# Mutations in a nanobody modelled against a Thiothrix ProQ/FINO family protein

Target, the Thiothrix protein or one domain of it: MNGFNVWLNFQPLALGIDKDLFKLVNDEQFPGGSKKVVQKVLKMHTRHGRYLAALVQGGERYQLEGVINGVVSEPERLWAAEKIKARQ

Starting nanobody, 122 residues: QVQLVESGGGLVQPGGSLRLSCAASGFTTSPAILGWYRQAPGKQRELVARFNVLGLINYADSVKGRFTISGDNAKNTVYLQMNSLKPEDTAVYYCNARVAVRGGGLRLIDYWGQGTQVTVSS

Predicted structure:
Amino acid sequence: MNGFNVWLNFQPLALGIDKDLFKLVNDEQFPGGSKKVVQKVLKMHTRHGRYLAALVQGGERYQLEGVINGVVSEPERLWAAEKIKARQ
Amino acid sequence: QVQLVESGGGLVQPGGSLRLSCAASGFTTSPAILGWYRQAPGKQRELVARFNVLGLINYADSVKGRFTISGDNAKNTVYLQMNSLKPEDTAVYYCNARVAVRGGGLRLIDYWGQGTQVTVSS
């Protein structure tokens, strides 16, 4: 298994995902697993074109293990649409 | 119960190749994040190659460029392709699974296979 399906498939992530990732990276104790690395990786992931497209579609938000927790808000959907437009 | 079954070990000459497999079963709803470790006689178990929680791959410096980890999520299987084998690669190779569970917070639980022997000798 290469990682979490919701992450690998760029599905909308639940609020608080940074705390979960932080906990898991800490538990793994792998080299370079700092708070700054988690924040940077999460920023890059959530700014990815596939993630932005998923936000534009809206719908459910997911915890890493696949449990539904929340929905994409209208302001987030509009923000994502603007980000995609600015990149064209 | 999570079960890990390693295969593909054996005796090989220096410069040779082997391909290890680890089939994982017994998962609940959360997928296991798989990796390979090894332990030579009289030494501590060390990371060889693994997928991490961020979806990245970590290799030990001693195997970079020679070993490749890959996975087949549909089969819950991870592979280790070992090329350009050296006598210092001789060890028992263990499959490891890290499974995320939620109980008050998200945490990882480690599962280990029984190991497969790799011997590199003239």

The site combined helical and loop surfaces of the target. The nanobody's CDR1 lay along the target's N-terminal residues, Met1 to Phe4. CDR2 and CDR3 covered a hydrophobic patch around target Leu24, beside the acidic Asp20, Glu28 and Glu65.

All structures and outcomes here were computed, and none was measured in an assay. Numbering is sequential along each chain, without an antibody scheme. Mutated residues are always the binder's, and their contact partners the target's. Each mutant was made from and compared with the template, the best design up to that point.

1. Leu34 to Ala (CDR1), Val53 to Phe (CDR2) and Leu106 to Gly (CDR3) together scored below the template. No reliable complex emerged. Val53 had nestled against target Phe4, Leu24, Val25 and Glu28, where a ring may have been too bulky. Glycine removed the side chain covering Asp20, Leu24 and Leu64, whereas Leu34 had bonded to Met1 through its backbone.

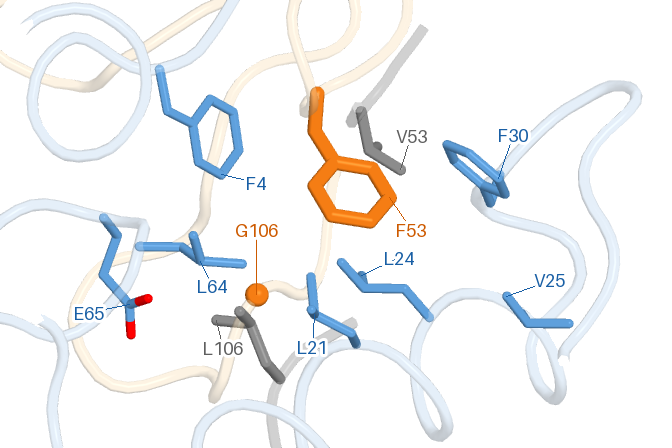
Val53 to Phe and Leu106 to Gly near target Phe4, Leu24 and Leu64, with old side chains gray, new ones orange and target residues blue. Dashes in these pictures mark polar contacts in a single prediction; some don't hold up in repeat predictions, and the text doesn't count them.

2. Phe51 to His (CDR2) with Arg102 to His (CDR3) was predicted to impair binding severely. The binder's placement became uncertain. Phe51 had touched target Asn2, while Arg102 had formed salt bridges with Asp20 and Glu65 and a hydrogen bond to Gln63. Histidine, shorter and mostly uncharged, probably could not sustain that network.

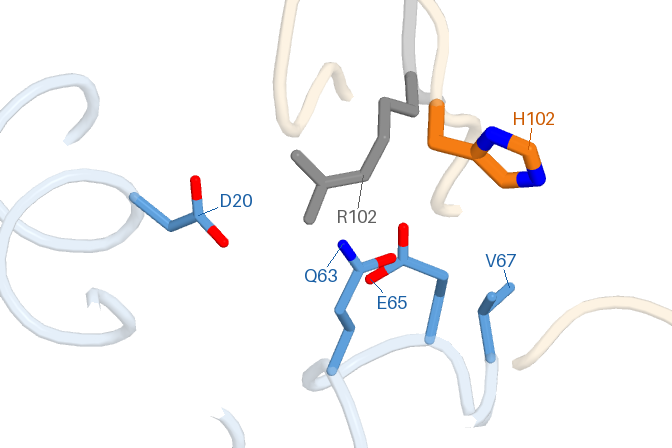
Arg102 to His beside target Asp20, Gln63 and Glu65.

3. Ala32 to Val and Leu34 to Ala, both in CDR1, were expected to enhance affinity. Val32 rested against target Met1, which alanine had only grazed. Ala34 kept the backbone hydrogen bond to Met1 and also packed against it, as binder Ala24 now did. Shortening residue 34 may have made room for the methionine, although neither mutation was isolated. This mutant became the template.

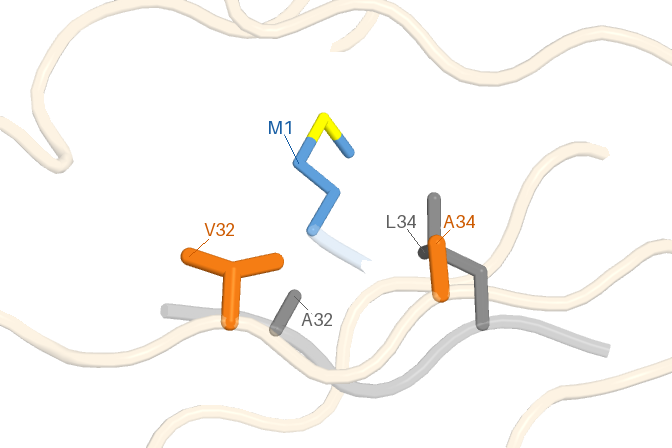
Ala32 to Val and Leu34 to Ala around target Met1.

4. Ile33 to His (CDR1), Asn52 to Leu (CDR2) and Arg98 to Pro (CDR3) scored far below the template. The model found no dependable arrangement. Ile33 had lain against target Gly3 and Phe4, and Asn52 had made little contact. Proline removed the charge that paired with Glu28 and may also have distorted the base of CDR3.

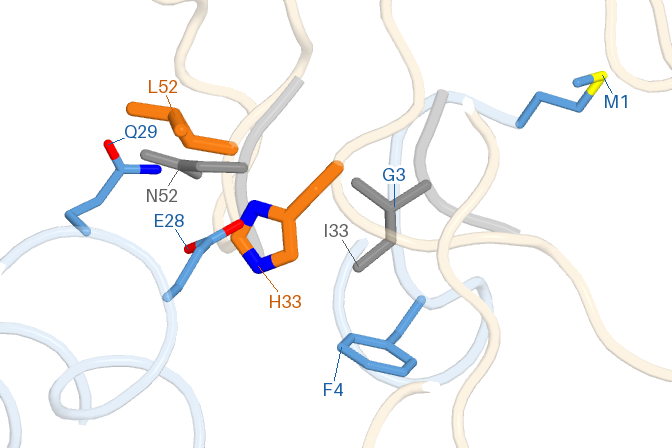
Ile33 to His and Asn52 to Leu, superimposed on the template's pose, near target Gly3, Phe4 and Glu28.

5. Pro31 to Leu (CDR1) with Phe51 to Tyr (CDR2) was expected to reduce affinity sharply. Leu31 met target Met1 instead of Phe4 and Glu65. Tyr51 retained the Asn2 contact, and binder Val32 gained a backbone hydrogen bond to Gly3. These modest changes did not explain so large a decline.

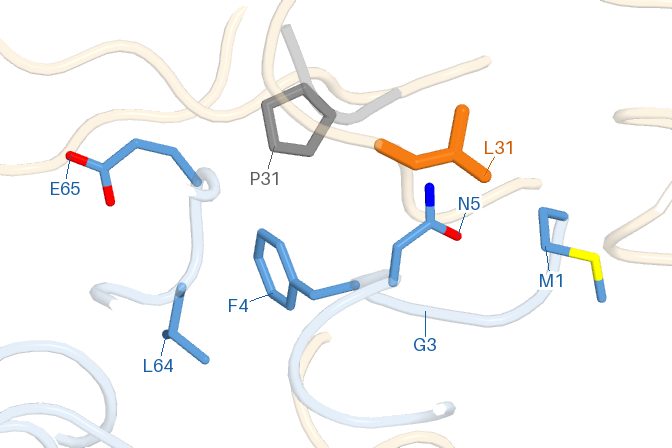
Pro31 to Leu near target Met1, Phe4 and Glu65.

6. Phe51 to Met and Val53 to Ser (CDR2), with Leu106 to Val (CDR3), were predicted to impair binding greatly. No convincing complex formed. The ring beside target Asn2 was gone, and both residues flanking Leu24 became smaller, one of them polar. The hydrophobic patch was plausibly left poorly covered.

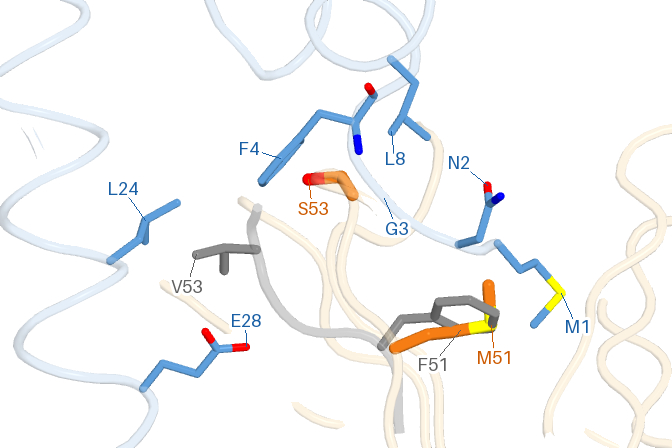
Val53 to Ser and Phe51 to Met, overlaid on the template's pose, near target Asn2, Phe4 and Leu24.

7. Val32 to Ala (CDR1), with Arg50 to Gly and Leu54 to Tyr (CDR2), was predicted to improve binding. Leu54 had touched target Val25 and Val41. Tyr54 packed against Trp7 and Val41, and its backbone hydrogen-bonded to Trp7. The restored Ala32 traded Met1 packing for a backbone bond to Gly3, while residue 50 had no stable contact in either form. The new bonds and aromatic packing may have outweighed the loss of binder Leu106's backbone bond to Lys23. All three mutations passed into the new template.

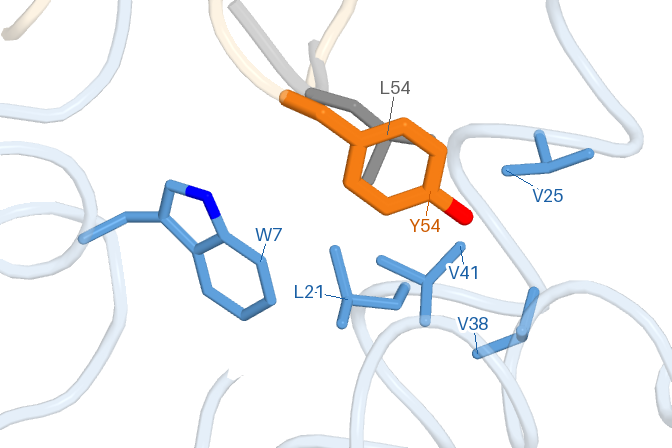
Leu54 to Tyr among target Trp7, Val25 and Val41.

8. Ala32 to Leu (CDR1) with Tyr54 to Met (CDR2) scored below the template. Leu32 touched target Met1 but lost the Gly3 bond. Met54 reached Trp7, Leu21, Phe30 and Val41 without bonding to Trp7. Broader packing, even with new CDR3 bonds to Lys23 and Gln29, apparently did not compensate.

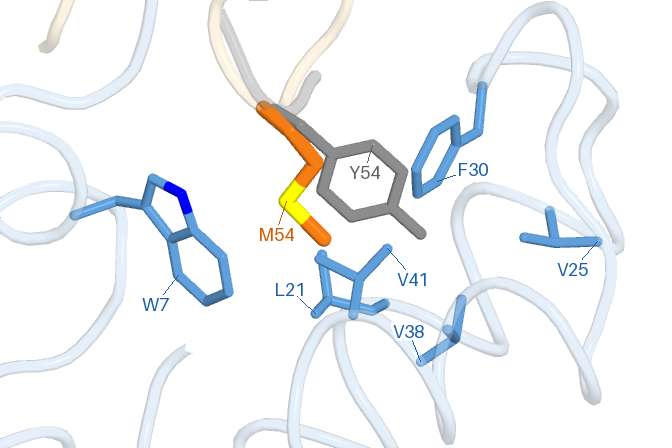
Tyr54 to Met among target Trp7, Leu21, Phe30 and Val41.

9. Ala32 to Ser (CDR1) and Arg107 to Lys (CDR3) left predicted binding essentially unchanged. Ser32 preserved the backbone bond to target Gly3. Lys107, like the arginine, only brushed Lys23 and Leu24, and now also Asp27, so these conservative changes probably disturbed little. The template was retained.

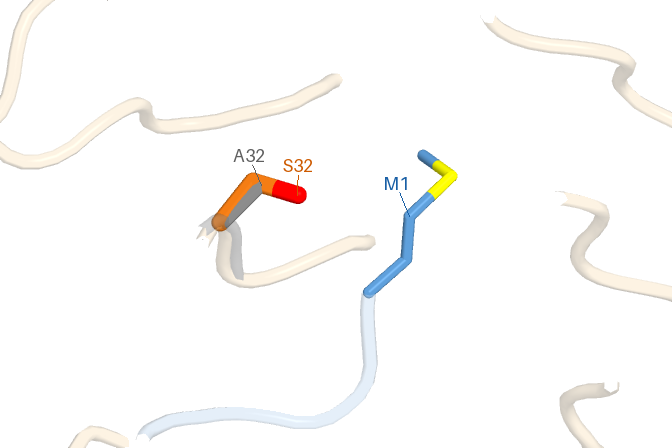
Ala32 to Ser beside target Met1.

10. Arg102 to Met and Leu106 to Ser, both in CDR3, were expected to reduce affinity drastically. The binder could not be placed reliably. Methionine offered length without the charge needed for salt bridges to target Asp20 and Glu65. Serine offered little nonpolar surface for Leu24 and Leu64. Either loss could have been responsible.

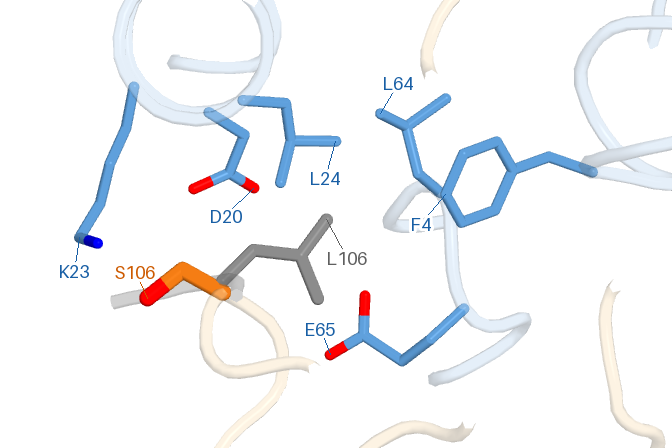
Leu106 to Ser, superimposed on the template's pose, near target Asp20, Leu24, Leu64 and Glu65.

11. Val53 to Phe and Tyr54 to Gly (CDR2), with Leu106 to Pro (CDR3), scored far below the template. The complex was poorly defined. Glycine removed the ring against target Trp7 and Val41, while the other mutations reshaped two contacts with Leu24, probably spoiling the hydrophobic fit.

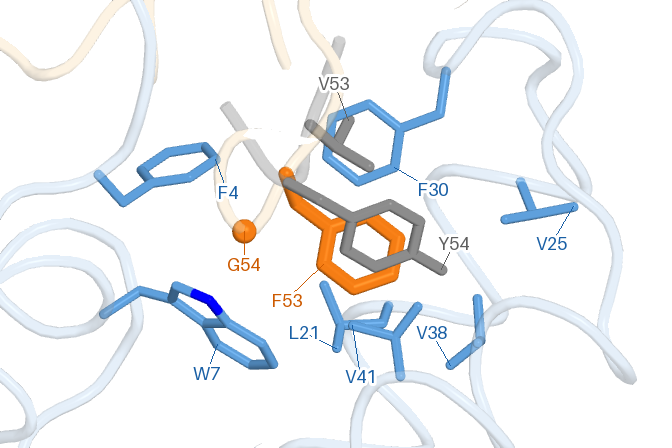
Val53 to Phe and Tyr54 to Gly near target Phe4, Trp7 and Val41.

12. For Tyr54 to Leu and Gly55 to Asn (CDR2), with Arg102 to Trp (CDR3), a large reduction in affinity was expected. No trustworthy pose resulted. Gly55 had only skimmed target Asn2 and Leu8, and Leu54 had been compatible with earlier templates. Suspicion therefore fell on the neutral tryptophan facing Asp20 and Glu65, although it was not tested alone.

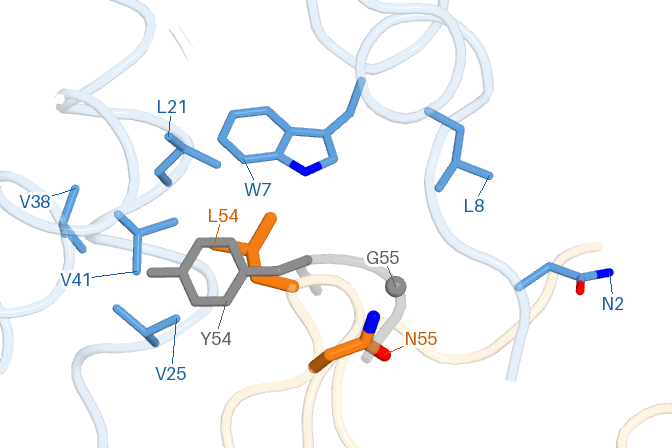
Tyr54 to Leu and Gly55 to Asn near target Asn2, Trp7, Leu8 and Val41.

13. Ala32 to Leu with Ile33 to Val, both in CDR1, was predicted to impair binding markedly. Leu32 made backbone bonds to target Asn2 and Gly3 and touched Phe4, while residue 33 moved from Phe4 to Phe30. The loop may have been seated less favorably, but the contacts gave no clear cause.

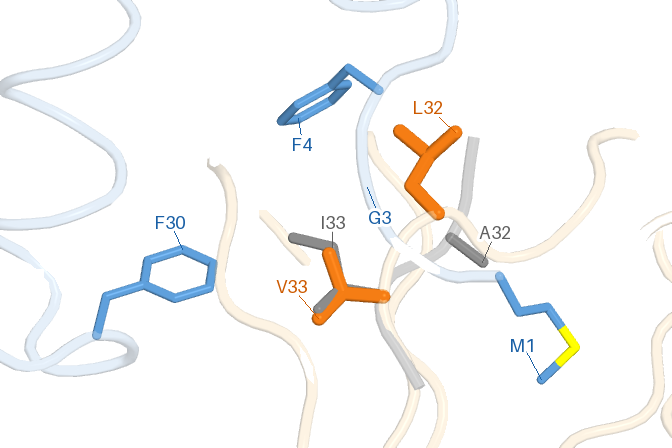
Ala32 to Leu and Ile33 to Val near target Gly3, Phe4 and Phe30.

14. Phe51 to Ile and Val53 to Ile, both in CDR2, scored well below the template. The contacts with target Asn2 and Leu24 gave way to an unresolved interface. Both replacements were hydrophobic, suggesting that shape mattered at one or both positions.

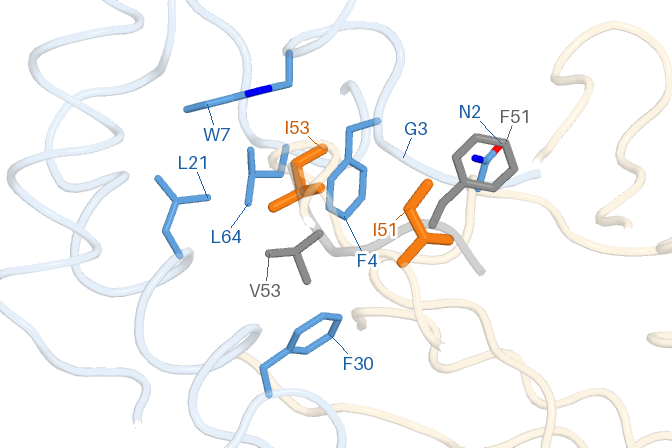
Val53 to Ile and Phe51 to Ile near target Asn2, Phe4 and Leu21.

15. Arg98 to Lys and Leu106 to Asp, both in CDR3, were expected to reduce affinity steeply. The binding geometry was left in doubt. Lysine kept the charge that had paired with target Glu28. Aspartate seemed the likelier culprit, placing a negative charge where leucine had met Leu24, Leu64 and the acidic Asp20 and Glu65.

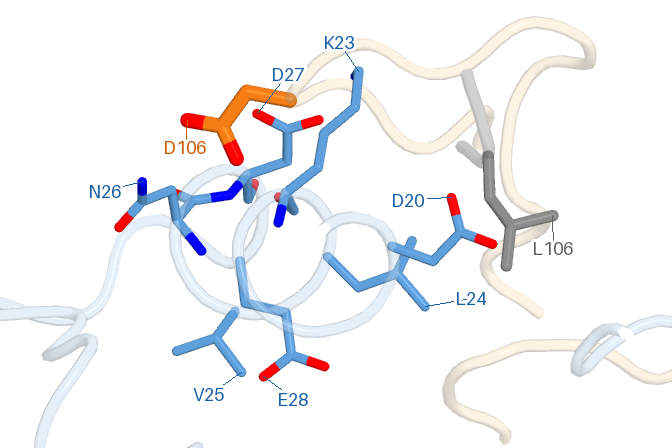
Leu106 to Asp, overlaid on the template's pose, near target Asp20, Lys23 and Leu24.

16. Tyr54 to Ile (CDR2) with Leu106 to Gly (CDR3) scored far below the template. Ile54 touched target Trp7, Phe30 and Val41 but lost the Trp7 bond. Gly106 exchanged leucine's packing for a backbone bond to Glu65. Binder Arg102 also released Asp20 and Gln63, and Ala32 released Gly3, suggesting a disturbance beyond the mutated residues.

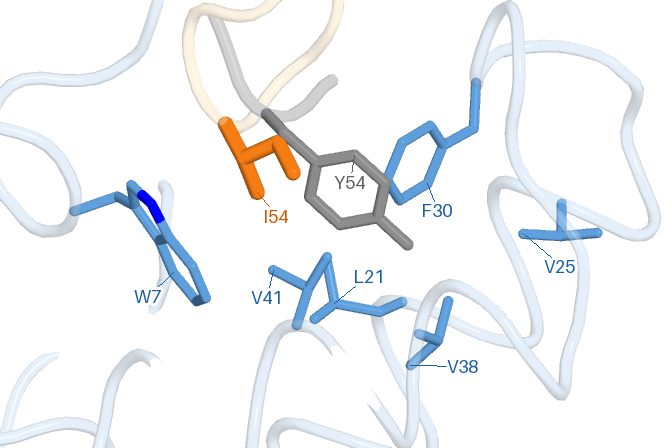
Tyr54 to Ile among target Trp7, Phe30 and Val41.

17. Pro31 to Gly (CDR1) with Leu108 to Trp (CDR3) scored about level with the template, which was kept. Gly31 largely gave up the packing against target Phe4 and Glu65. Trp108 kept the Leu24 contact, added Phe4 and Asp27, and hydrogen-bonded to the Leu24 backbone. The gain and loss may have cancelled, or both positions may have been tolerant.

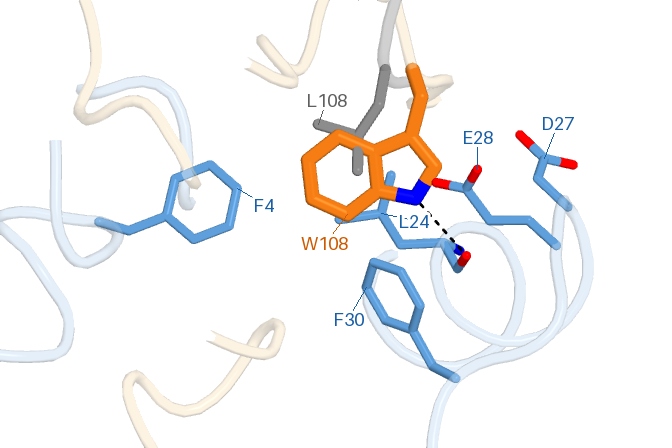
Leu108 to Trp beside target Phe4, Leu24 and Asp27.

18. Ala32 to Gly (CDR1), Tyr54 to Trp (CDR2) and Ala100 to Asn (CDR3) were predicted to impair binding substantially. Gly32 kept its bond to target Gly3. Trp54 spread across Trp7, Leu21, Val25, Val38 and Val41 but lost the Trp7 bond, and Asn100 left Phe4 to bond with Glu65. The pose shifted, perhaps to accommodate the larger side chains, and binder Ala34 lost its Met1 bond while Leu106 left Leu24 and Leu64.

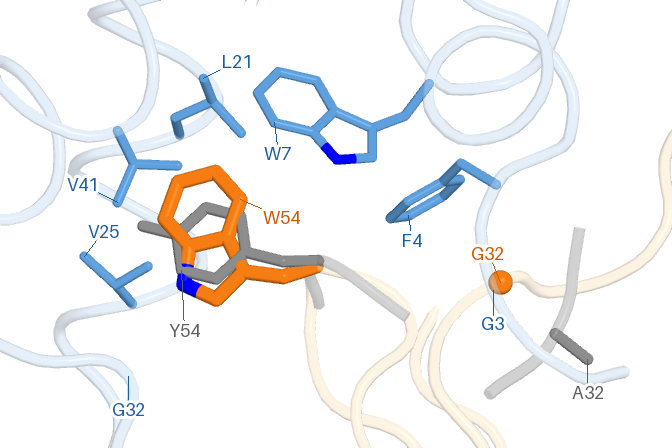
Tyr54 to Trp and Ala32 to Gly near target Gly3, Trp7, Val25 and Val41.

Mutant 7 was the best design overall. It differed from the start by Leu34 to Ala, Arg50 to Gly and Leu54 to Tyr, and scored far above it, although its predicted interface carried only moderate confidence.

Final sequence: QVQLVESGGGLVQPGGSLRLSCAASGFTTSPAIAGWYRQAPGKQRELVAGFNVYGLINYADSVKGRFTISGDNAKNTVYLQMNSLKPEDTAVYYCNARVAVRGGGLRLIDYWGQGTQVTVSS

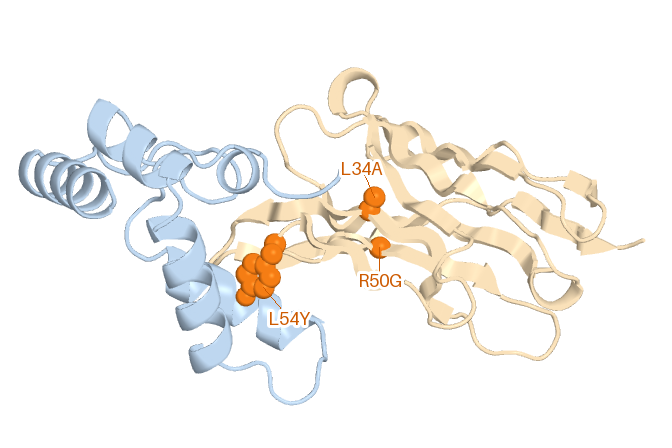
The final complex, with the target pale blue, the binder pale orange and side chains that differ from the start as orange spheres.

Because mutations came in groups, preferences at single positions remained inferences. At the target's N-terminus, the predictions favored backbone bonds from binder residues 32 and 34 to Gly3 and Met1, with alanine or serine at 32 and alanine at 34. Binder Phe51 and Asn73 met target Asn2, while Ile33 and Ala100 covered Phe4. On the hydrophobic surface, the predictions favored compact Val53 and full-length Leu106 against target Leu24, and Tyr54 against Trp7 and Val41. The acidic residues suited arginine, at 98 for target Glu28 and at 102 for Asp20 and Glu65.

Binder positions 31, 107 and 108 allowed some variation. The predictions argued against removing the charge at 102, putting small or polar residues at 106, or replacing Phe51 or Val53. They also disfavored wider packing at 54 when it came without the hydrogen bond to target Trp7.